A minibinder against bacterial tRNA (cytidine(34)-2'-O)-methyltransferase

The starting design is a 63-residue minibinder that lays two helices against a surface, made largely of loops, on a bacterial tRNA (cytidine(34)-2'-O)-methyltransferase. The structures and binding effects are all computed rather than measured, and could be mistaken.

Target sequence: MFNIALLWPQIPPNTGNIIRLCANIGCHLHLILPMGFSLQDKQLRRAGLDYHDLTHITQHQNFDAFMRYVQQHQRRPLLCTSKAGQRYDHVTFQASDTLLFGPETIEIPQTIMSMIPEKDRLRIPMQAGARCLNLANAVSVIAYEAWRQMDFIQGK

Starting binder: DELEEVIYLRDYIAHLKRQRAALLAKGDARTDYDKGVIKFLTVNIPRLEAELPVAIEEYERNQ

Folding the sequences together gives this model.
């Protein structure tokens, strides 16, 4: 099954909603430190309380540690960014994919961008002048397209 | 509980401050990645510091 990864998450309700999404669709969540909140934050705990999902979260101390992990497990990191030339619906998703999302309010550093080939970057199309999507919404859009392409495996 | 939240938040802020200080101490040895982490911590530490009085007030109100 594909996985989700968040670089430097900042807003607890967004991460909490994504934890619940990952539990609902059966994918693993990766958090790339630092974070703008503690895992003990009550807003995070409220969002995730019903599912006990913290046991399916892997934390990585930095981006290099995350990239070593994906290489060791033969996974393909796909970067979801508004700067990508490729629409997300033109991507053929695979079970080995890890869908990577950047921080909510800070641009992804160029050193991270340079590690992800342009063919492995994807965007959600928006109308001209539209504001960026909330992180949890963006994750949901891309995750459900990837899962749809896998014929909603183990879904009802 | 509210007291545990105050303690974790205070300790977490101190942890992030130590991380930022260690990166700043690198001086010219900082990588572009280090600069990105410094920028992230510089934005988020004051936000978390502003949350601490609110968390303390909630704890005190519920005593």
């Amino acid at each position: 099954m594909f996985n989700i990864a968040l670089l430097w998450p900042q807003i607890p309700p967004n991460t909490g909603n994504i934890i619940r999404l990952c539990a609902n669709i059966g994918c693993h969540l990766h958090l790339i430190l630092p974070m703008g909140f503690s895992l003990q934050d009550k807003q995070l705990r409220r969002a995730g309380l019903d599912y006990h999902d913290l046991t399916h979260i892997t934390q990585h101390q930095n981006f290099d540690a995350f990239m070593r992990y994906v290489q060791q497990h033969q996974r393909r990191p796909l970067l979801c960014t508004s700067k990508a030339g490729q629409r997300y619906d033109h991507v053929t998703f695979q079970a080995s994919d890890t869908l990577l999302f950047g921080p909510e309010t800070i641009e992804i550093p160029q050193t991270i961008m340079s590690m992800i080939p342009e063919k492995d970057r994807l965007r959600i199309p928006m109308q001209a002048g539209a504001r960026c999507l909330n992180l949890a919404n963006a994750v949901s859009v891309i995750a459900y397209e990837a899962w749809r392409q896998m014929d909603f495996i183990q879904g009802k | 509980d509210e007291l545990e939240e105050v303690i974790y938040l205070r300790d977490y802020i101190a942890h992030l401050k130590r991380q930022r200080a260690a990166l700043l101490a690198k001086g010219d040895a900082r990588t572009d990645y280090d600069k990105g982490v410094i920028k992230f911590l510089t934005v988020n530490i004051p936000r978390l510091e502003a949350e601490l009085p609110v968390a303390i007030e909630e704890y005190e109100r519920n005593q």

From the binder's first helix, Y8 rests on target Q40, and Y12 hydrogen-bonds to the backbone of target M35 and F37. From its second helix, Y33 lies against target W8, F63 and I112, while V37, F40 and L41 gather around target P34. Further along, binder N44 and R47 meet target Q10 and G36, and binder E58 forms a salt bridge with target K42.

1. After substitution of L to Y at position 48, the binder is predicted to show a large loss in affinity relative to the starting design. L48, in the second helix, sits against target G36, whereas the tyrosine variant cannot be placed reliably on the target. Packing against glycine means approaching the backbone closely, so there may be too little room for an aromatic ring. Leucine stays.

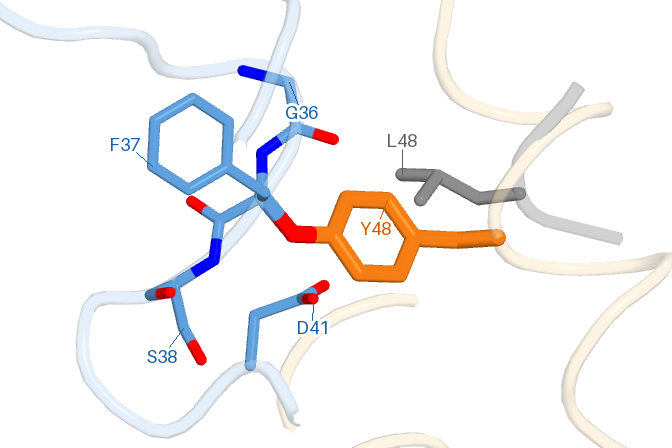
L to Y at position 48 beside target G36, F37, S38 and D41, with the old side chain in gray, the new one in orange and target residues in blue. Only one of the repeated predictions is pictured each time, with dashes for its possible hydrogen bonds; the discussion ignores those that don't recur across predictions.

2. In the variant with R to A at position 30 and P to A at position 53, predicted recognition of the target is improved over the starting design. Neither position holds a contact with the target before or after. Elsewhere, binder Y8 gains hydrogen bonds to target D41 and the S38 backbone, while binder E58 loses its salt bridge. Replacing a proline may regularize the second helix, though the loop substitution at 30 could equally contribute. Both alanines are carried forward.

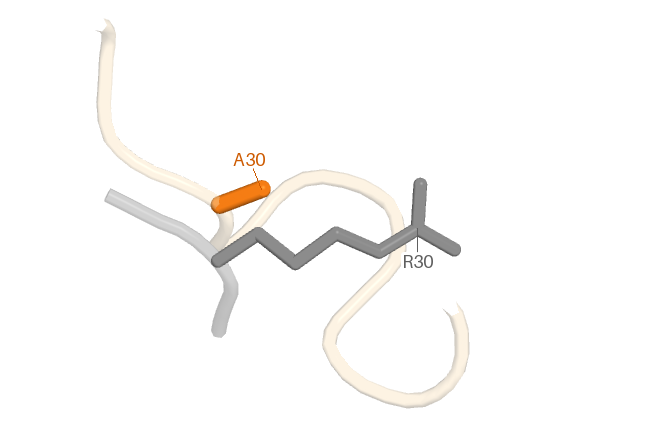
R to A at position 30, with no target residue near enough to draw.

3. Carrying E to L at position 2 and V to A at position 54, the binder is impaired in predicted binding relative to the best design so far. E2 only grazes target K42, and neither the leucine nor either residue at 54 engages the target. Binder Y8 loses its new hydrogen bonds, but the local contacts do not explain why. Neither substitution is kept.

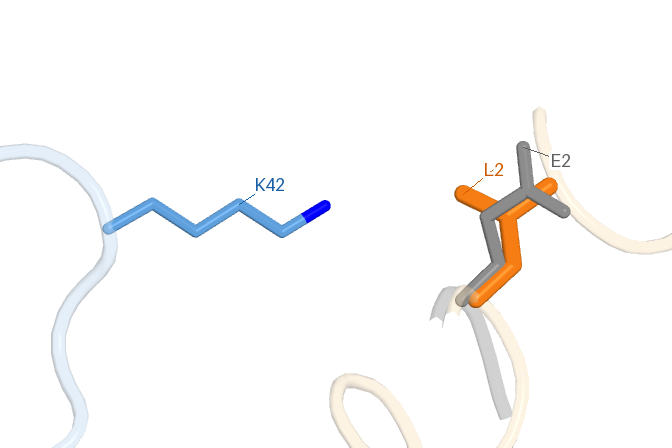
E to L at position 2, with target K42.

4. After Y to N at position 8 and Y to F at position 12, the binder is expected to lose much of its affinity relative to the best design so far. These first-helix tyrosines hydrogen-bond along the target loop from M35 to D41 and pack against it. Asparagine is much shorter, phenylalanine has no hydroxyl, and no dependable binding arrangement emerges. Either change could be responsible, and both tyrosines stay.

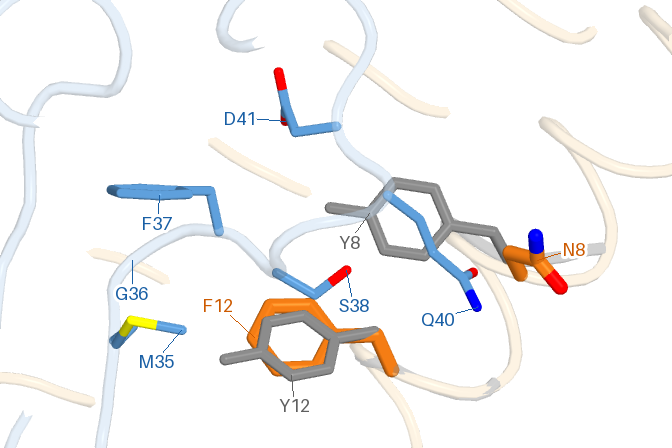
Y to N at position 8 and Y to F at position 12, overlaid on the earlier design's pose, with target M35, F37, S38 and D41.

5. With Y to Q at position 12 and L to I at position 41, modelled recognition is far poorer than in the best design so far. Glutamine merely brushes target M35 through S38, where the tyrosine both packs and bonds to backbone. Isoleucine, which branches closer to its own main chain, lacks leucine's contact with target P34. Binder F40 and L48 also lose some packing, suggesting that both helices sit less snugly. The pair is dropped.

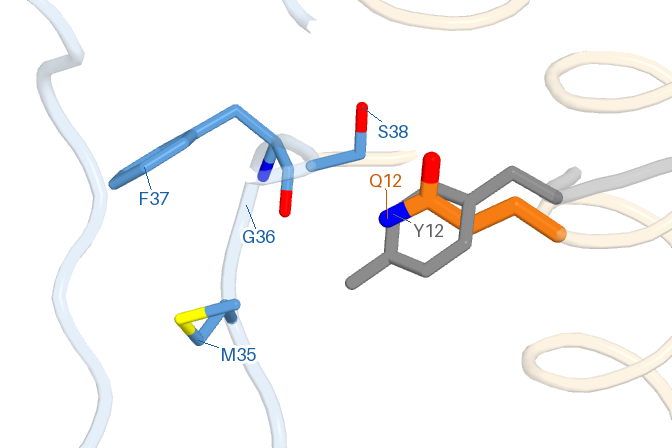
Y to Q at position 12, with target M35, G36, F37 and S38.

6. Carrying A to K at position 30 and R to K at position 47, the binder is severely impaired in computed binding against the best design so far. Position 30 remains off the interface. At 47, lysine keeps the charge but loses arginine's hydrogen bond to the target G36 backbone, and binder Y8 loses its bond to target S38. Arginine's reach and broad guanidinium group may matter more than charge, though the loop lysine could share the blame. Neither is adopted.

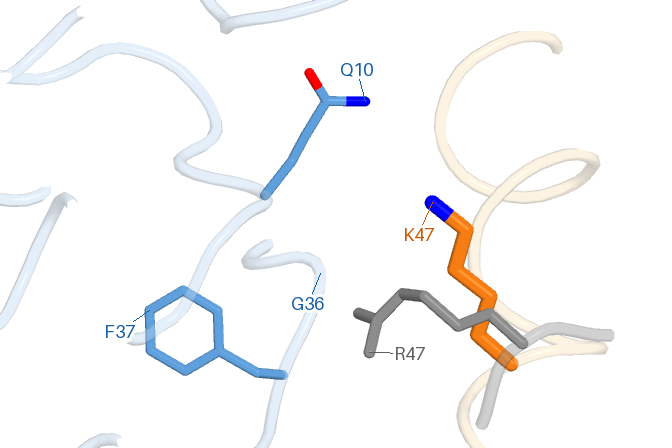
R to K at position 47, with target Q10, G36 and F37.

7. After Y to R at position 12 and F to M at position 40, predicted affinity falls far below that of the best design so far. Arginine keeps the backbone bond to target F37 but not to M35. Methionine still reaches target W8, Q10, P34 and I106, yet gives up M35 and G36, and binder L41, N44 and R47 shed contacts too. Flexible chains seem to be poor stand-ins for these rings, which both remain.

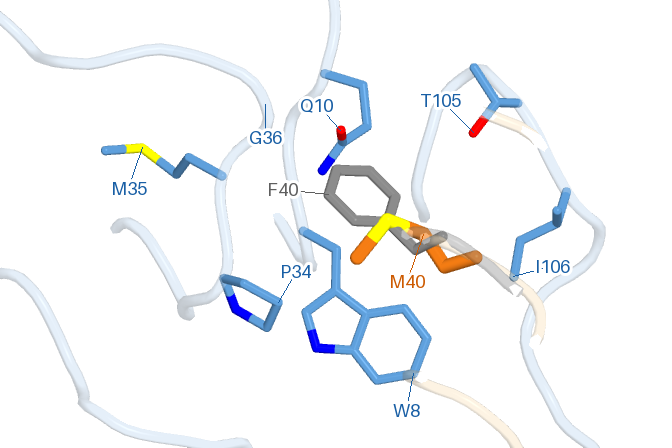
F to M at position 40, with target W8, Q10, P34, M35, G36 and I106.

8. In the variant with E to D at position 5 and R to T at position 47, recognition is predicted to be poorer than in the best design so far. Position 5, in the first helix, trades packing on target K42 for a salt bridge with target R45. The short threonine makes no replacement for arginine's bond to target G36, and binder Y8 loses its bond to target D41. The new ion pair apparently cannot compensate, and the variant is set aside.

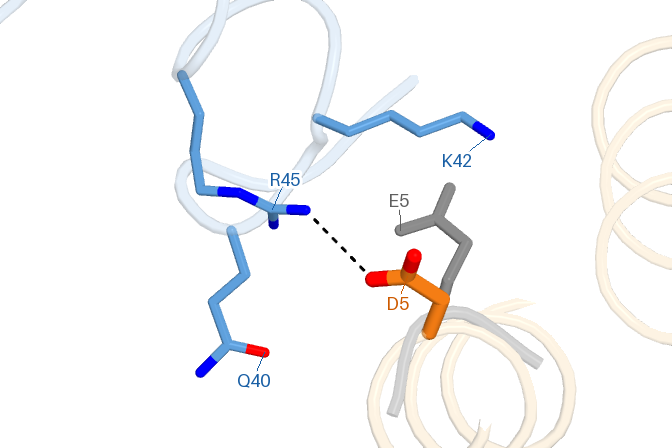
E to D at position 5, with target Q40, K42 and R45.

9. Carrying E to W at position 5 and R to A at position 47, the binder is greatly impaired in predicted binding relative to the best design so far. A bulky indole replaces the glutamate beside target K42, and alanine removes the side chain that reaches target G36. The placement of this variant is too uncertain to read contacts from, so crowding and lost hydrogen bonding are only possibilities. E5 and R47 stay.

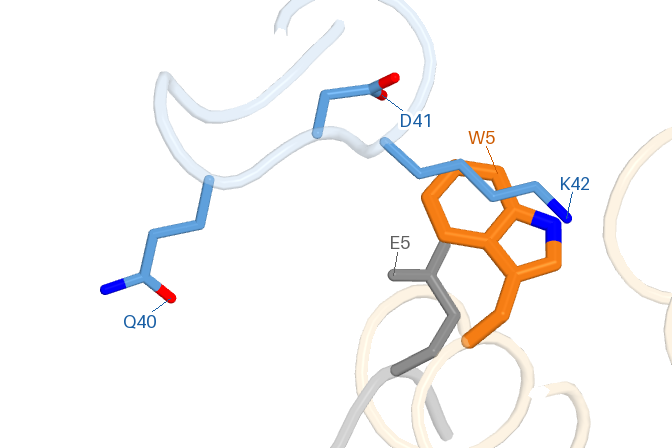
E to W at position 5, with target Q40, D41 and K42.

10. After F to N at position 40 and N to Q at position 44, the binder shows a large computed loss in affinity relative to the best design so far. F40 nestles among target W8, Q10, P34, M35, G36 and I106, with binder N44 one turn along against Q10 and G36. The variant finds no convincing seat. A small amide probably cannot replace the ring's nonpolar surface, and the longer glutamine may add crowding. Both are discarded.

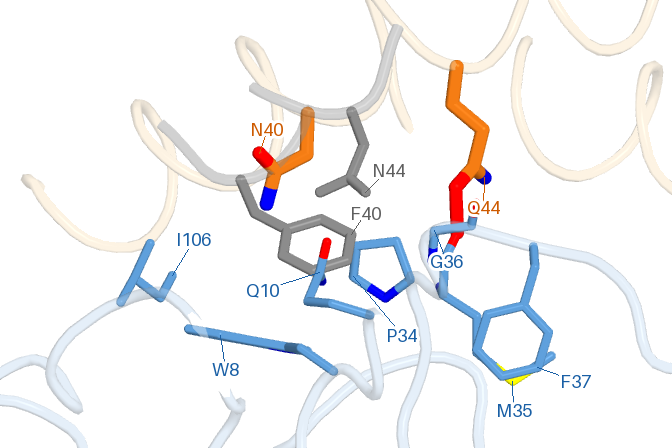
F to N at position 40 and N to Q at position 44, with target W8, Q10, P34, M35 and G36.

11. With E to Q at position 5 and F to Y at position 40, predicted recognition is far poorer than in the best design so far. Glutamine preserves the contact with target K42. Tyrosine retains most of phenylalanine's packing and adds hydrogen bonds to the backbone of target W8, P9 and G36, although it and binder N44 no longer pack against G36. The contacts hardly explain so large a loss; perhaps burying the hydroxyl costs more than its bonds repay. Neither substitution is kept.

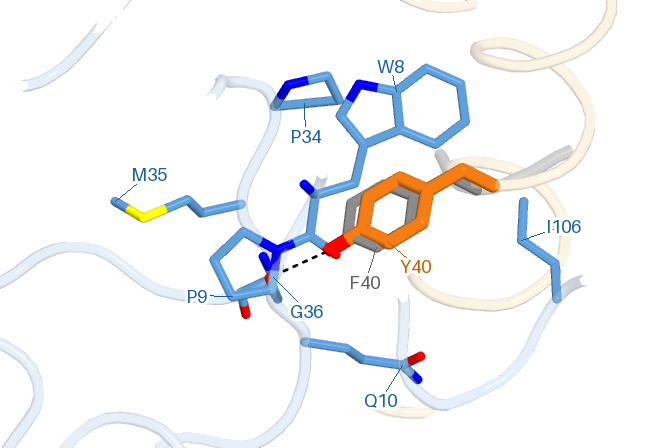
F to Y at position 40, with target W8, P9, Q10, P34 and G36.

12. Carrying N to S at position 44, the binder is improved in predicted binding over the best design so far. Where asparagine simply leans on target Q10 and G36, serine hydrogen-bonds to Q10. Binder V43 now meets target T105 and binder R47 packs against Q10, while R47 gives up its bond to target G36 and binder F40 leaves target I106. The smaller side chain seems to let the helix resettle, and the G36 bond is evidently dispensable here. S44 is carried forward.

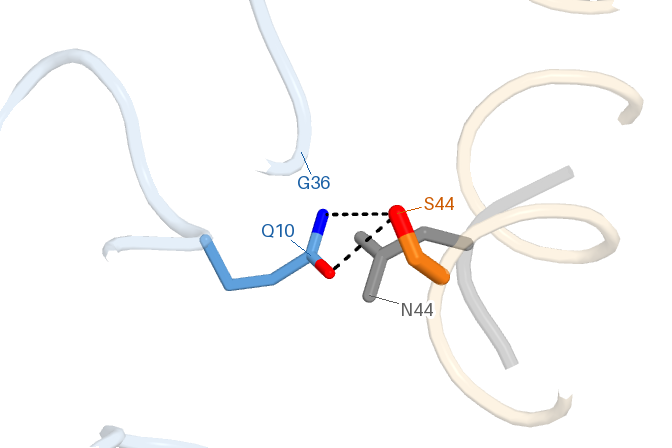
N to S at position 44, with target Q10 and G36.

13. After V to A at position 54, the binder is expected to show about the same affinity as the best design so far. Neither side chain at this second-helix position has a lasting contact with the target, so there is little to gain or lose directly. This suggests that the alanine alone does not account for variant 3, although the background now differs at 44. Valine is retained.

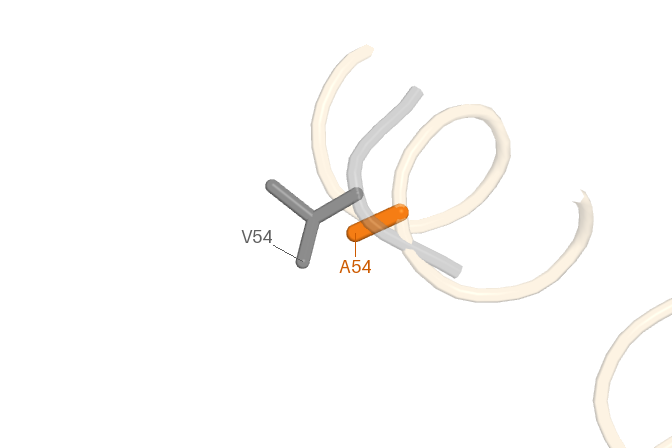
V to A at position 54, with no target residue near enough to draw.

14. In the variant with Y to Q at position 8 and Y to M at position 33, modelled recognition roughly equals that of the best design so far. Glutamine touches target Q40 instead of bonding to S38 and D41. Methionine loses target W8, N62 and the F63 backbone bond, but lies against F63, T111 and I112. Binder E5 gains a salt bridge with target K42, which may help offset the losses. With no clear gain, the tyrosines stay.

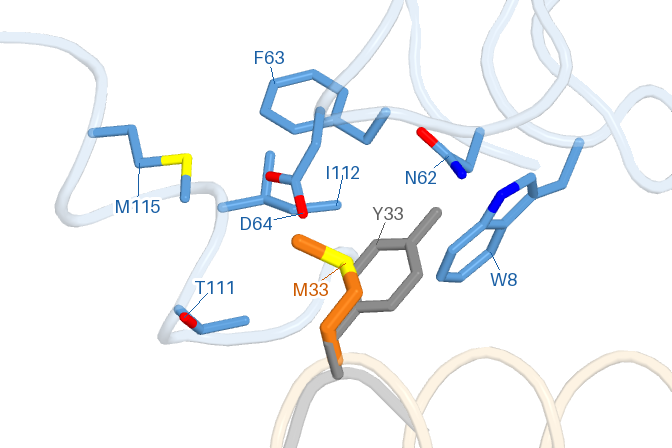
Y to M at position 33, with target W8, N62, F63, T111 and I112.

15. Carrying Y to F at position 8 and Y to I at position 33, the binder is essentially unchanged in predicted binding from the best design so far. Phenylalanine rests on target S38 and Q40 without hydrogen bonds, and isoleucine reaches only target T111 and I112. Neighboring binder D32 picks up hydrogen bonds to target Q110 and T111. This region appears to accept alternative sets of contacts, but the variant is not adopted.

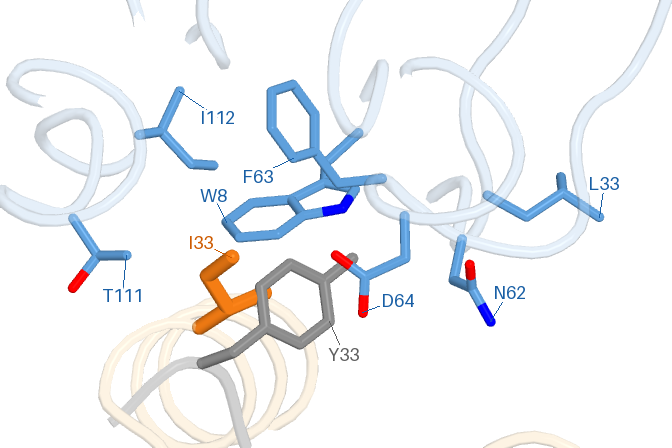
Y to I at position 33, with target W8, F63, T111 and I112.

16. After Y to F at position 12 and F to M at position 40, the binder is predicted to suffer a large loss in affinity relative to the best design so far. The pair removes both the hydroxyl that bonds to the target M35 and F37 backbone and the ring seated among target W8, P9, Q10, P34 and M35. No trustworthy complex results, plausibly because neighboring holds on the same loop weaken together. Y12 and F40 remain.

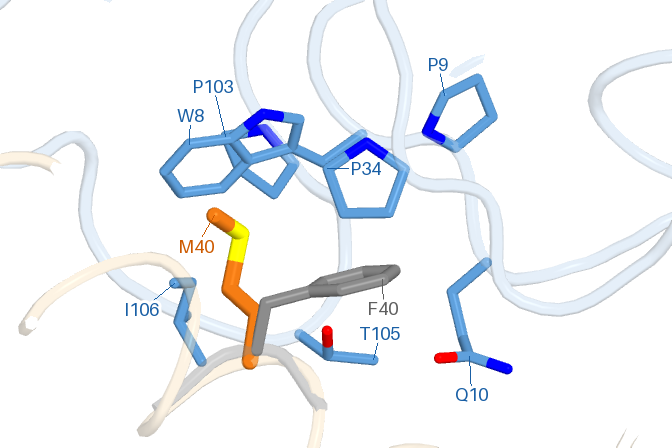
F to M at position 40, overlaid on the earlier design's pose, with target W8, P9, Q10 and P34.

17. With Y to Q at position 8 and Q to F at position 19, computed recognition is about level with the best design so far. Position 8 again loses its bonds to target S38 and D41, now just skimming Q40. Further along the first helix, F19 turns a glancing contact with target P34 into real packing, and binder E5 pairs with target K42. The gains and losses may cancel, and neither substitution is kept.

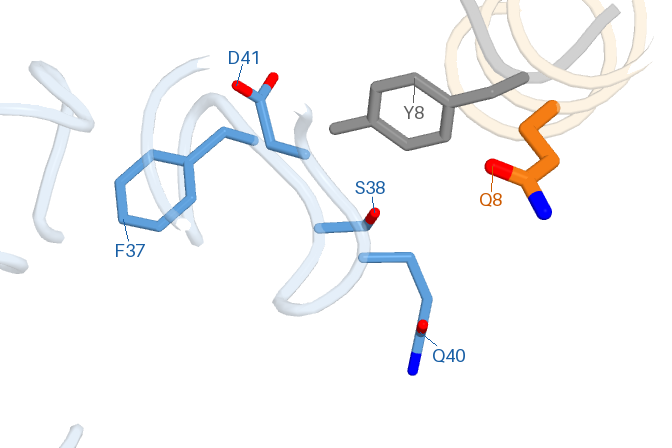
Y to Q at position 8, with target F37, S38, Q40 and D41.

18. Carrying Y to F at position 12 alone, the binder is impaired in predicted binding relative to the best design so far. The ring still lies against target G36 and F37, but the backbone bonds to M35 and F37 are gone. Since only the hydroxyl is removed, those bonds are the likely cause. The loss is milder than in variant 16, implying that methionine at 40 does additional harm there. Tyrosine stays.

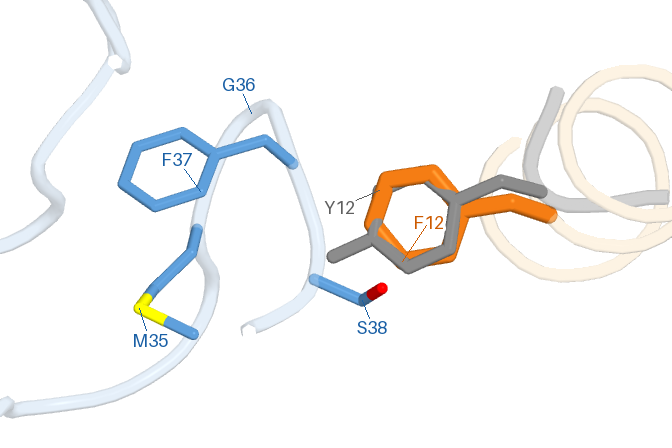
Y to F at position 12, with target M35, G36, F37 and S38.

19. After E to L at position 2 and P to A at position 46, the binder is expected to gain affinity over the best design so far. Neither position engages the target before or after, so contacts offer no explanation. Alanine restores a backbone amide hydrogen between binder S44 and R47 and may steady that part of the helix. The leucine also appears in the weaker variant 3, which points toward the proline replacement, but neither substitution is tested alone. Both are kept.

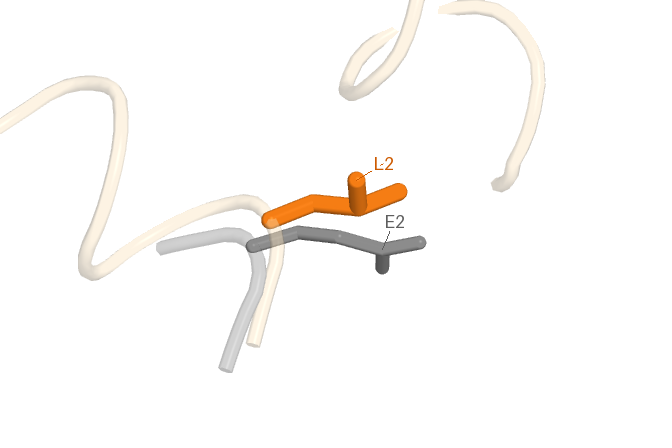
E to L at position 2, with no target residue near enough to draw.

Variant 19 is the best design overall and is predicted to bind far better than the start. It carries E to L at position 2, R to A at position 30, N to S at position 44, and P to A at positions 46 and 53.

Final binder: DLLEEVIYLRDYIAHLKRQRAALLAKGDAATDYDKGVIKFLTVSIARLEAELAVAIEEYERNQ

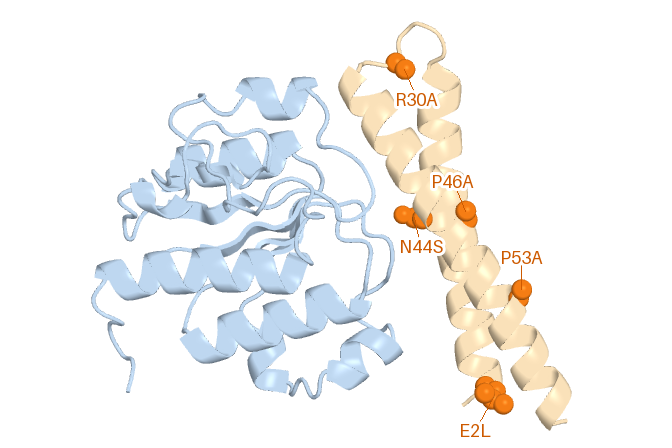
The whole final complex, with the target in pale blue, the binder in pale orange and side chains that differ from the start as orange spheres.

The predictions favor a binder that grips the target loops at W8 to Q10 and P34 to S38. Binder position 12 wants tyrosine, with a ring for packing and a hydroxyl for the target backbone. Position 40 appears to want phenylalanine, supported by aliphatic V37 and L41 around target P34. At 44, a small serine that bonds to target Q10 is preferred to asparagine. Arginine is the safest choice at 47, although the replacements here and at 40 all come paired with other substitutions.

Binder positions 8 and 33 are more forgiving, accepting glutamine or phenylalanine at 8 and methionine or isoleucine at 33 in variants where other contacts form. Away from the interface, the predictions favor the combinations that replace second-helix prolines with alanine. They argue against tyrosine at 48, polar or flexible replacements at 40, and assuming that an added hydrogen bond or salt bridge makes up for a disturbed fit.